# A helical minibinder on the sheet face of ribosomal protein bS6

The binder covered a β-sheet face of the small ribosomal subunit protein bS6 from Actinomycetota. Methionines and valines lay there among aromatic and charged side chains, bordered by loops and a helical tail.

Target sequence: MGSREDRRRRKIDTYEVMLIVIPELDEEQVENTVGRFRTIIERTGGEVGDQNNWGRRKLAYEIDHRTDGFYFVMEFTAGERTLVELKRILRVSDDVLRHMVVKLPENYAAKTLSEEATAEVAG

Starting binder, 66 residues: SEEDFYEMLKEIAREAREEAPGDPGEAFRVALAEVLRRSPRPYSPEELREIRIALLFAIAEAEHLQ

Co-folded model of the target and the binder:
């Protein structure tokens, strides 16, 4: 249990980033774009977890003359340096229509999964 | 009622945005807590992932043009 104090000292938290990528790109170009953000997270000391490709979807409203885009969500762990660099690059990336980075509570996943896993895992 | 569930998520996200203006991370956490509170039974890990993603989308969309 000594690793809890080490984690707190490094200030590593779990985040999710949502991306909407411009619809003019093909699948390879979208993967390259997302891959850049993955690389930034890893090179600055973070770690990418689950990735979810929602594909091309209609927007709730027109953004920058587009009515659809590619939706991606990535879960990752990171410290402050990773967040600063990721947010900076996201803001200047012409291929990204929208992004949002949110912090998950430190014990959210463990608490929620623990309660639901003991109730019904294959439910 | 999949449409009803999705509309509930959007409404919860909108209310959370009003409770935490300018702080989308807090709005996300408030909305997620409310969805979990309303649930009559536990969600599977996959359902929870879909809920988190739907709330992210709803909050991000509200931020742009509200």
């Amino acid at each position: 249990m000594g690793s809890r104090e080490d984690r707190r000292r490094r200030k590593i938290d779990t985040y999710e980033v949502m991306l909407i990528v411009i619809p003019e790109l093909d699948e390879e170009q979208v993967e390259n774009t997302v891959g850049r953000f993955r690389t930034i997270i890893e090179r600055t000391g973070g770690e990418v977890g689950d990735q979810n490709n929602w594909g091309r979807r209609k927007l709730a409203y027109e953004i920058d003359h587009r009515t659809d885009g590619f939706y991606f969500v990535m879960e990752f762990t990171a410290g402050e340096r990773t967040l600063v660099e990721l947010k900076r690059i996201l803001r200047v990336s012409d291929d990204v229509l929208r992004h949002m980075v949110v912090k998950l509570p430190e014990n959210y996943a463990a608490k929620t999964l623990s309660e639901e896993a003991t109730a019904e895992v294959a439910g | 009622s999949e449409e009803d569930f999705y509309e509930m998520l959007k409404e919860i996200a909108r209310e959370a945005r009003e409770e935490a203006p300018g702080d989308p991370g807090e709005a996300f956490r408030v909305a997620l807590a409310e969805v979990l509170r309303r649930s009559p039974r536990p969600y599977s890990p996959e359902e929870l992932r879909e809920i988190r993603i739907a709330l992210l989308f709803a909050i991000a969309e509200a931020e742009h043009l509200q």

All structures and outcomes were model predictions, and experiments might show different effects on binding. Each variant was built from, and compared with, the best design so far, called the reference.

## The binder's third helix and the preceding loop

The first variant changed isoleucine 53 to leucine, where the third helix rested on target Asn52, Trp54 and Val73. It scored below the reference and could not be placed reliably. The two side chains are isomers, so shape probably mattered here.

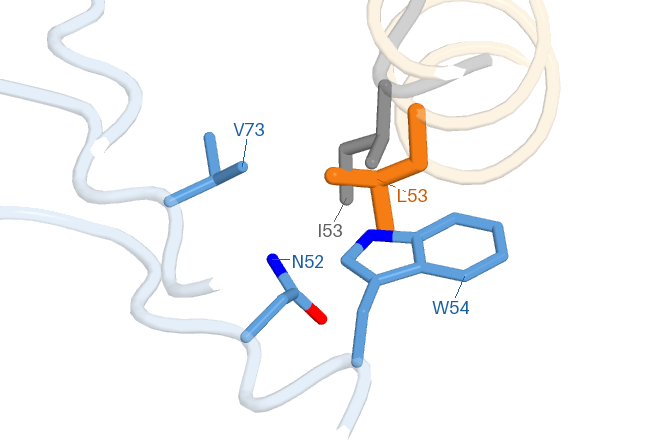
Isoleucine 53 (gray) to leucine (orange), with target Asn52, Trp54 and Val73 in blue. Dashes in these pictures mark polar contacts in a single prediction; the description keeps to bonds found in a majority of the models.

A turn further along, leucine 56 to arginine replaced a side chain lying against target Glu16, Met100 and Val102. Computed binding went down sharply, and no dependable pose emerged. Burying a charge on this largely nonpolar patch likely outweighed any attraction to Glu16.

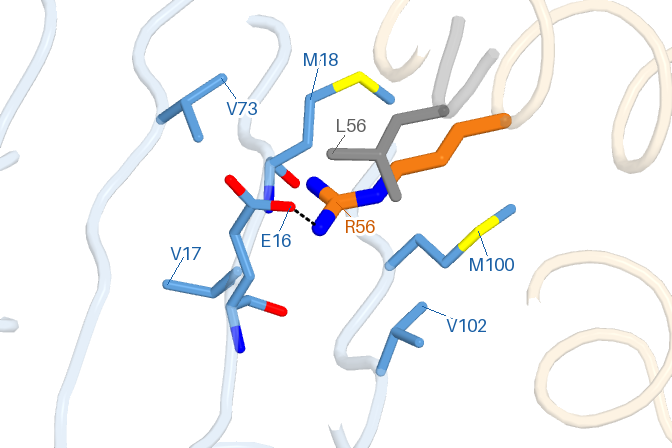
Leucine 56 to arginine, with target Glu16, Met18, Met100 and Val102.

Leucine 48 to proline altered a residue that only grazed target Tyr108 and Thr112. The predicted loss was large, and the binder's placement became uncertain. Proline lacks a backbone amide hydrogen and may have distorted the third helix.

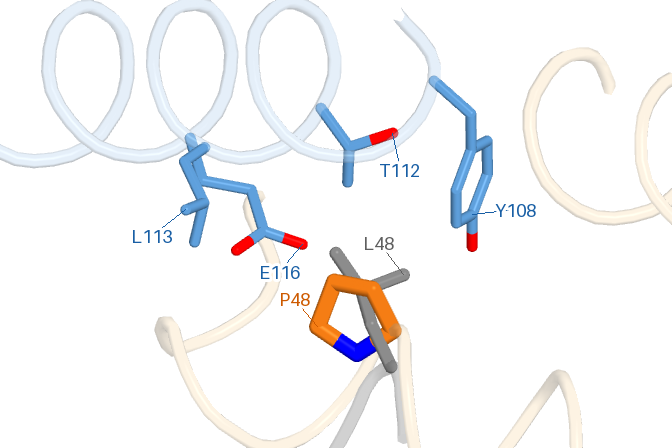
Leucine 48 to proline, near target Tyr108 and Thr112.

Isoleucine 53 to tryptophan revisited the contact with target Asn52, Trp54 and Val73. The variant was inferior by the score and gave no trustworthy pose. The double ring was perhaps too bulky for the site.

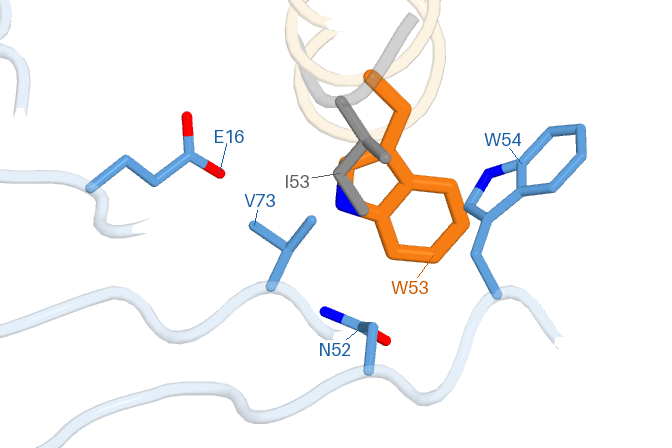
Isoleucine 53 to tryptophan, with target Asn52, Trp54 and Val73.

In the preceding loop, tyrosine 43 to glutamate changed a residue with no lasting target contact. The swap was predicted to be deleterious and left the docking unresolved. Interface contacts did not explain the loss.

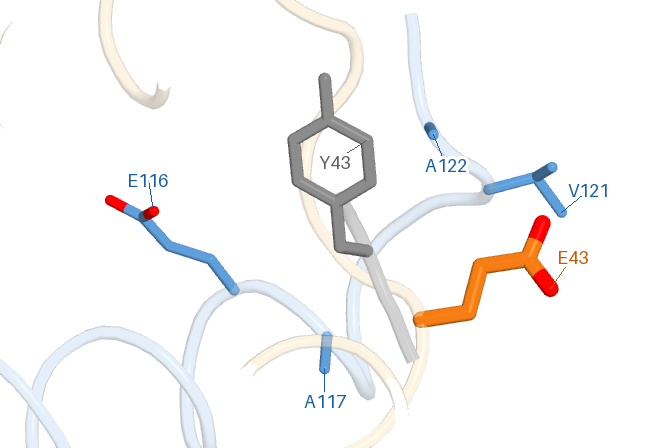
Tyrosine 43 to glutamate, with target Glu116, Ala117 and Val121.

Next to it, proline 42 to glutamine replaced a residue that brushed target Ala119. Computed binding stayed about level, and the starting design remained the reference. Glutamine found no regular partner, suggesting that this side chain contributed little.

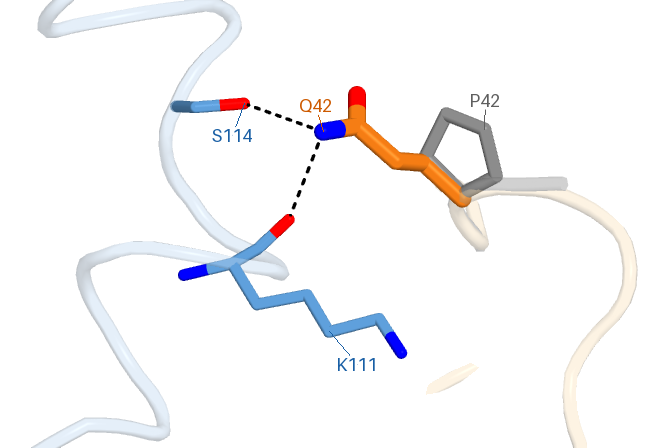
Proline 42 to glutamine near target Lys111 and Ser114, with the old binder laid onto the new pose.

## The helices across the sheet

In the second helix, glycine 25 to serine added a side chain where the binder scarcely reached target Val102. The variant scored far above the reference and replaced it. Ser25 formed a hydrogen bond to the backbone of target Lys103, and binder Phe28 gained contact with target Pro105, while binder Leu36 and Arg49 left target Tyr108 and Asn52, respectively. The small hydroxyl probably anchored the helix to exposed backbone along the strand.

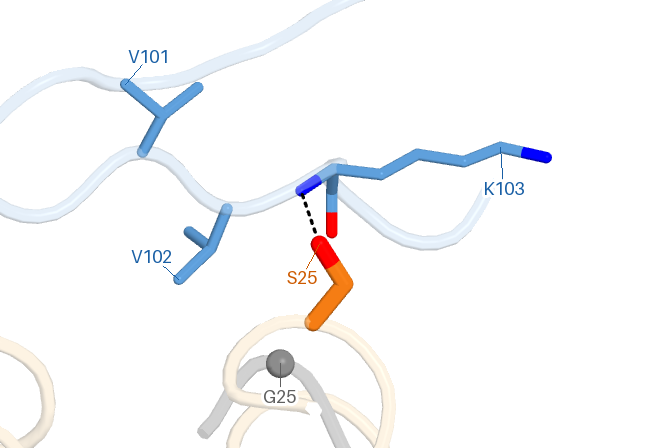
Glycine 25 to serine, with target Val101, Val102 and Lys103.

One variant combined phenylalanine 57 to tyrosine with alanine 60 to methionine. The phenylalanine had touched target Met18, Trp54, Tyr71 and Val73; the alanine had met target Met18 and Met100, with a backbone hydrogen bond to Arg98. Computed binding went up, and both swaps were carried forward. Tyr57 kept the ring's partners except Val73, while Met60 spread across target Met18, Ile20, Arg98, His99 and Met100. Fuller nonpolar packing was a plausible cause, but neither swap could be credited alone.

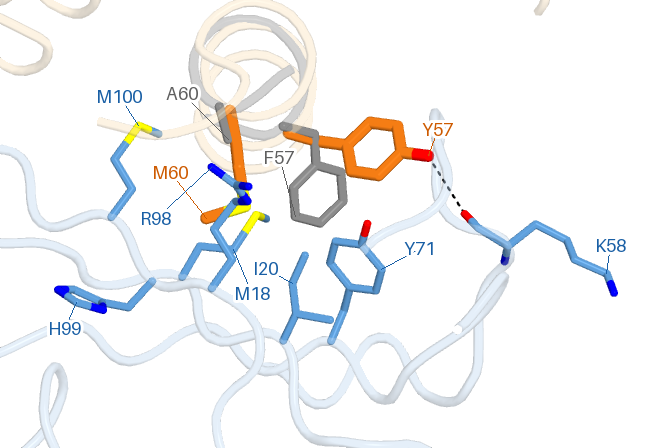
Phenylalanine 57 to tyrosine and alanine 60 to methionine, with target Met18, Ile20, Tyr71 and Met100.

Leucine 65 to phenylalanine changed a residue near the binder's end that had no consistent target partner. It was predicted to be neutral and was not kept. The ring only skimmed target Tyr61, apparently too lightly to matter.

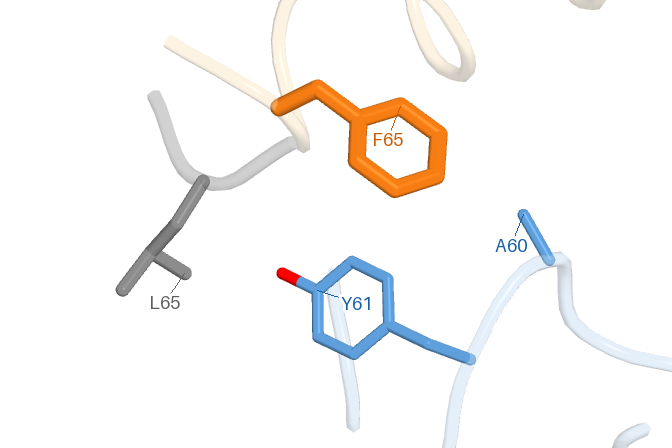
Leucine 65 to phenylalanine near target Ala60 and Tyr61, with the old binder superposed on the new pose.

Arginine 29 to proline altered a second-helix residue resting on target Pro105. The variant scored far below the reference. That contact became marginal, and binder Ser25 lost its hydrogen bond to target Lys103. Proline probably disturbed the helix that presented the serine.

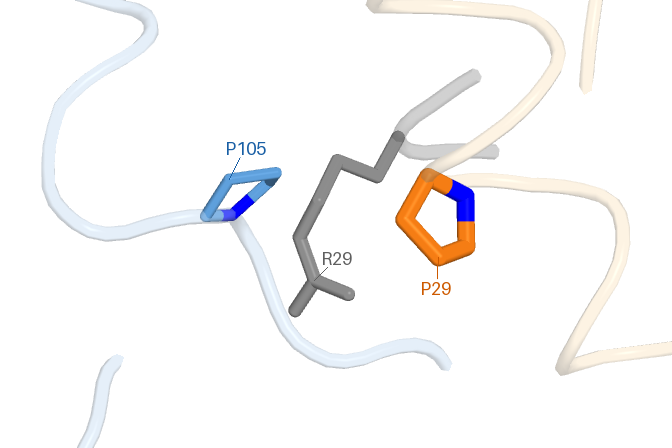
Arginine 29 to proline, beside target Pro105.

Phenylalanine 28 to alanine replaced a ring lying on target Val102, Leu104 and Pro105. A predicted loss followed. Alanine reached only Val102 and the binder shifted, suggesting that the ring's bulk had helped seat the second helix.

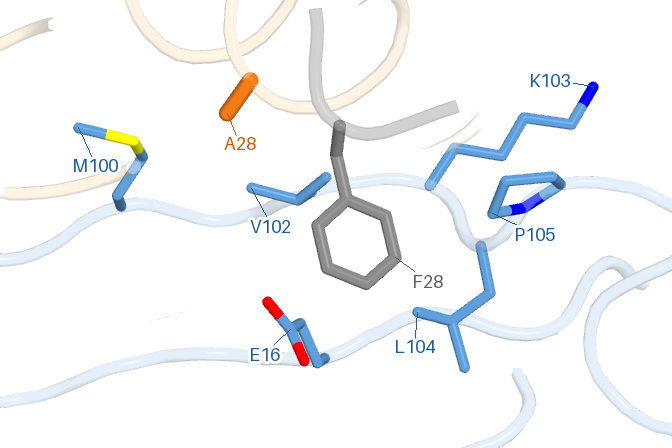
Phenylalanine 28 to alanine, with target Val102, Leu104 and Pro105.

## The patch around target Tyr61 and Arg98

Methionine 60 to leucine came together with histidine 64 to tyrosine. The methionine had spanned target Met18, Ile20 and Arg98 through Met100, and the histidine had made a backbone hydrogen bond with target Tyr61. The pair was inferior by the score. Leu60 lost target Arg98 and His99, although Tyr64 contacted target Ala60 and Tyr61 and hydrogen-bonded to Arg98. Leucine's shorter reach may have contributed, but the two effects could not be separated.

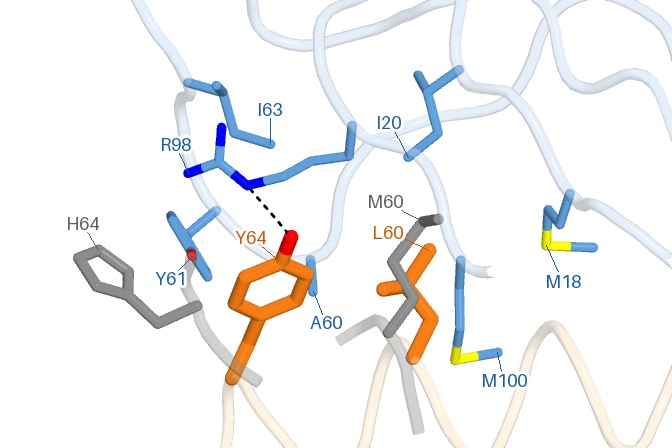
Methionine 60 to leucine and histidine 64 to tyrosine, with target Met18, Ile20, Tyr61 and Arg98.

Glutamate 61 to phenylalanine changed a residue touching target Ala60. Computed binding hardly moved, so the reference stood. The ring lay against target Ile20, Leu59, Ala60 and Tyr61, and it was unclear why this wider contact brought no benefit.

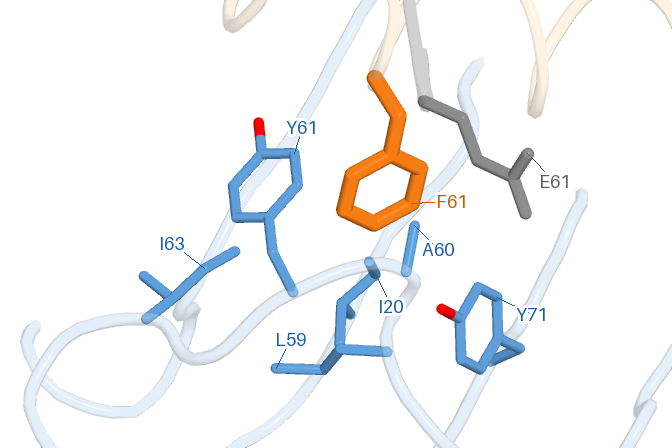
Glutamate 61 to phenylalanine, with target Ile20, Leu59, Ala60 and Tyr61.

Methionine 60 to glutamine, made alone, again changed the side chain covering the patch from target Met18 to Arg98. It was predicted to be deleterious. Glutamine retained only Arg98, and the pose moved. Since the two side chains have similar lengths, methionine's nonpolar character probably counted as well as its reach.

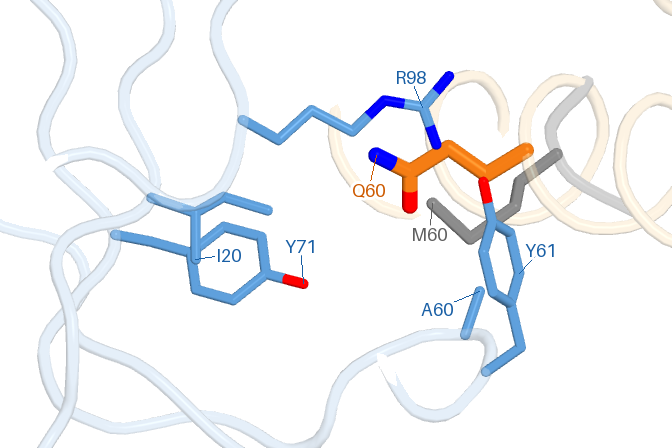
Methionine 60 to glutamine near target Ile20, Tyr61 and Arg98, with the old binder overlaid on the new pose.

## The patch around target Glu16 and Trp54

Arginine 52 to lysine exchanged a residue that formed a salt bridge with target Glu16, hydrogen-bonded to Tyr108 and touched Leu104. The swap brought a predicted gain and entered the reference. Lys52 kept both polar links and traded Leu104 for target Trp54. The binder shifted, bringing its Phe28 onto target Met18 and Met100 and moving the Ser25 hydrogen bond to the backbone of target Val101. The smaller cation may have allowed better seating overall.

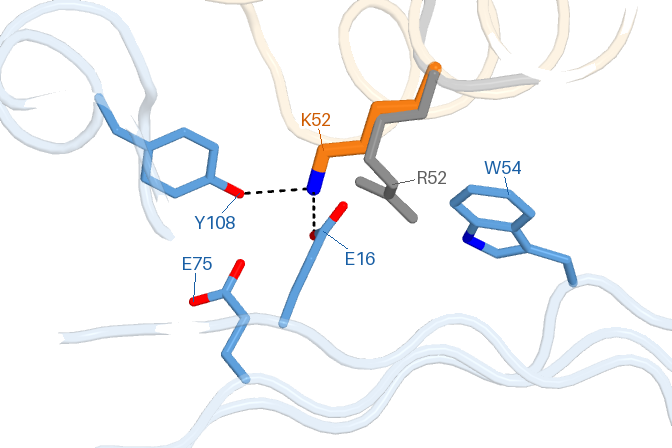
Arginine 52 to lysine among target Glu16, Trp54, Glu75 and Tyr108, with the old binder laid onto the new pose.

Isoleucine 53 to phenylalanine changed a residue that by then touched only target Trp54. The variant was superior by the score and was kept. Phe53 nestled against target Trp54, Arg57 and Tyr71, and binder Glu50 gained a salt bridge to that arginine. Binder Tyr57 reached target Leu59 but lost a hydrogen bond to the backbone of Lys58. A single flat ring perhaps fitted better than leucine or tryptophan, although those had been tried on the starting design, before the pose shifted.

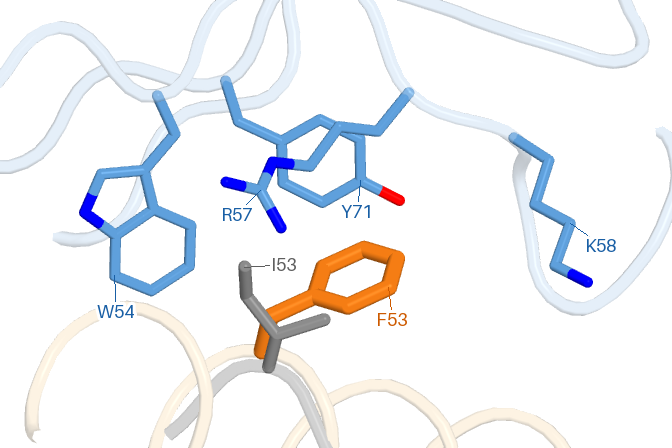
Isoleucine 53 to phenylalanine, with target Trp54, Arg57, Lys58 and Tyr71.

## The interface as a whole

This last variant was the best overall, carrying Ser25, Lys52, Phe53, Tyr57 and Met60. It scored far above the start, and its interface was predicted with confidence.

Final binder: SEEDFYEMLKEIAREAREEAPGDPSEAFRVALAEVLRRSPRPYSPEELREIKFALLYAIMEAEHLQ

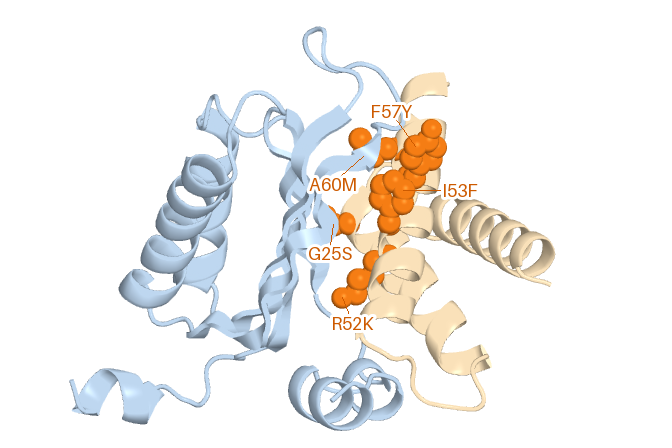
The final complex, with the target pale blue, the binder pale orange and the changed side chains as orange spheres.

The predictions favored a nonpolar core over the target's sheet: an aromatic ring at binder position 28, leucine rather than a charge at 56, and a long, flexible methionine at 60, introduced alongside tyrosine at 57. In the final pose, position 53 favored phenylalanine against target Trp54 and Tyr71. Around this core, the preferred polar anchors were a serine at binder position 25, bonded to strand backbone, and a lysine at 52, paired with target Glu16 and Glu75.

Extra rings at binder positions 61 and 65 offered no predicted advantage. The predictions argued against glutamate at 43, against shrinking Phe28 or making the core polar, and most strongly against arginine at 56 or proline at helical positions 29 and 48.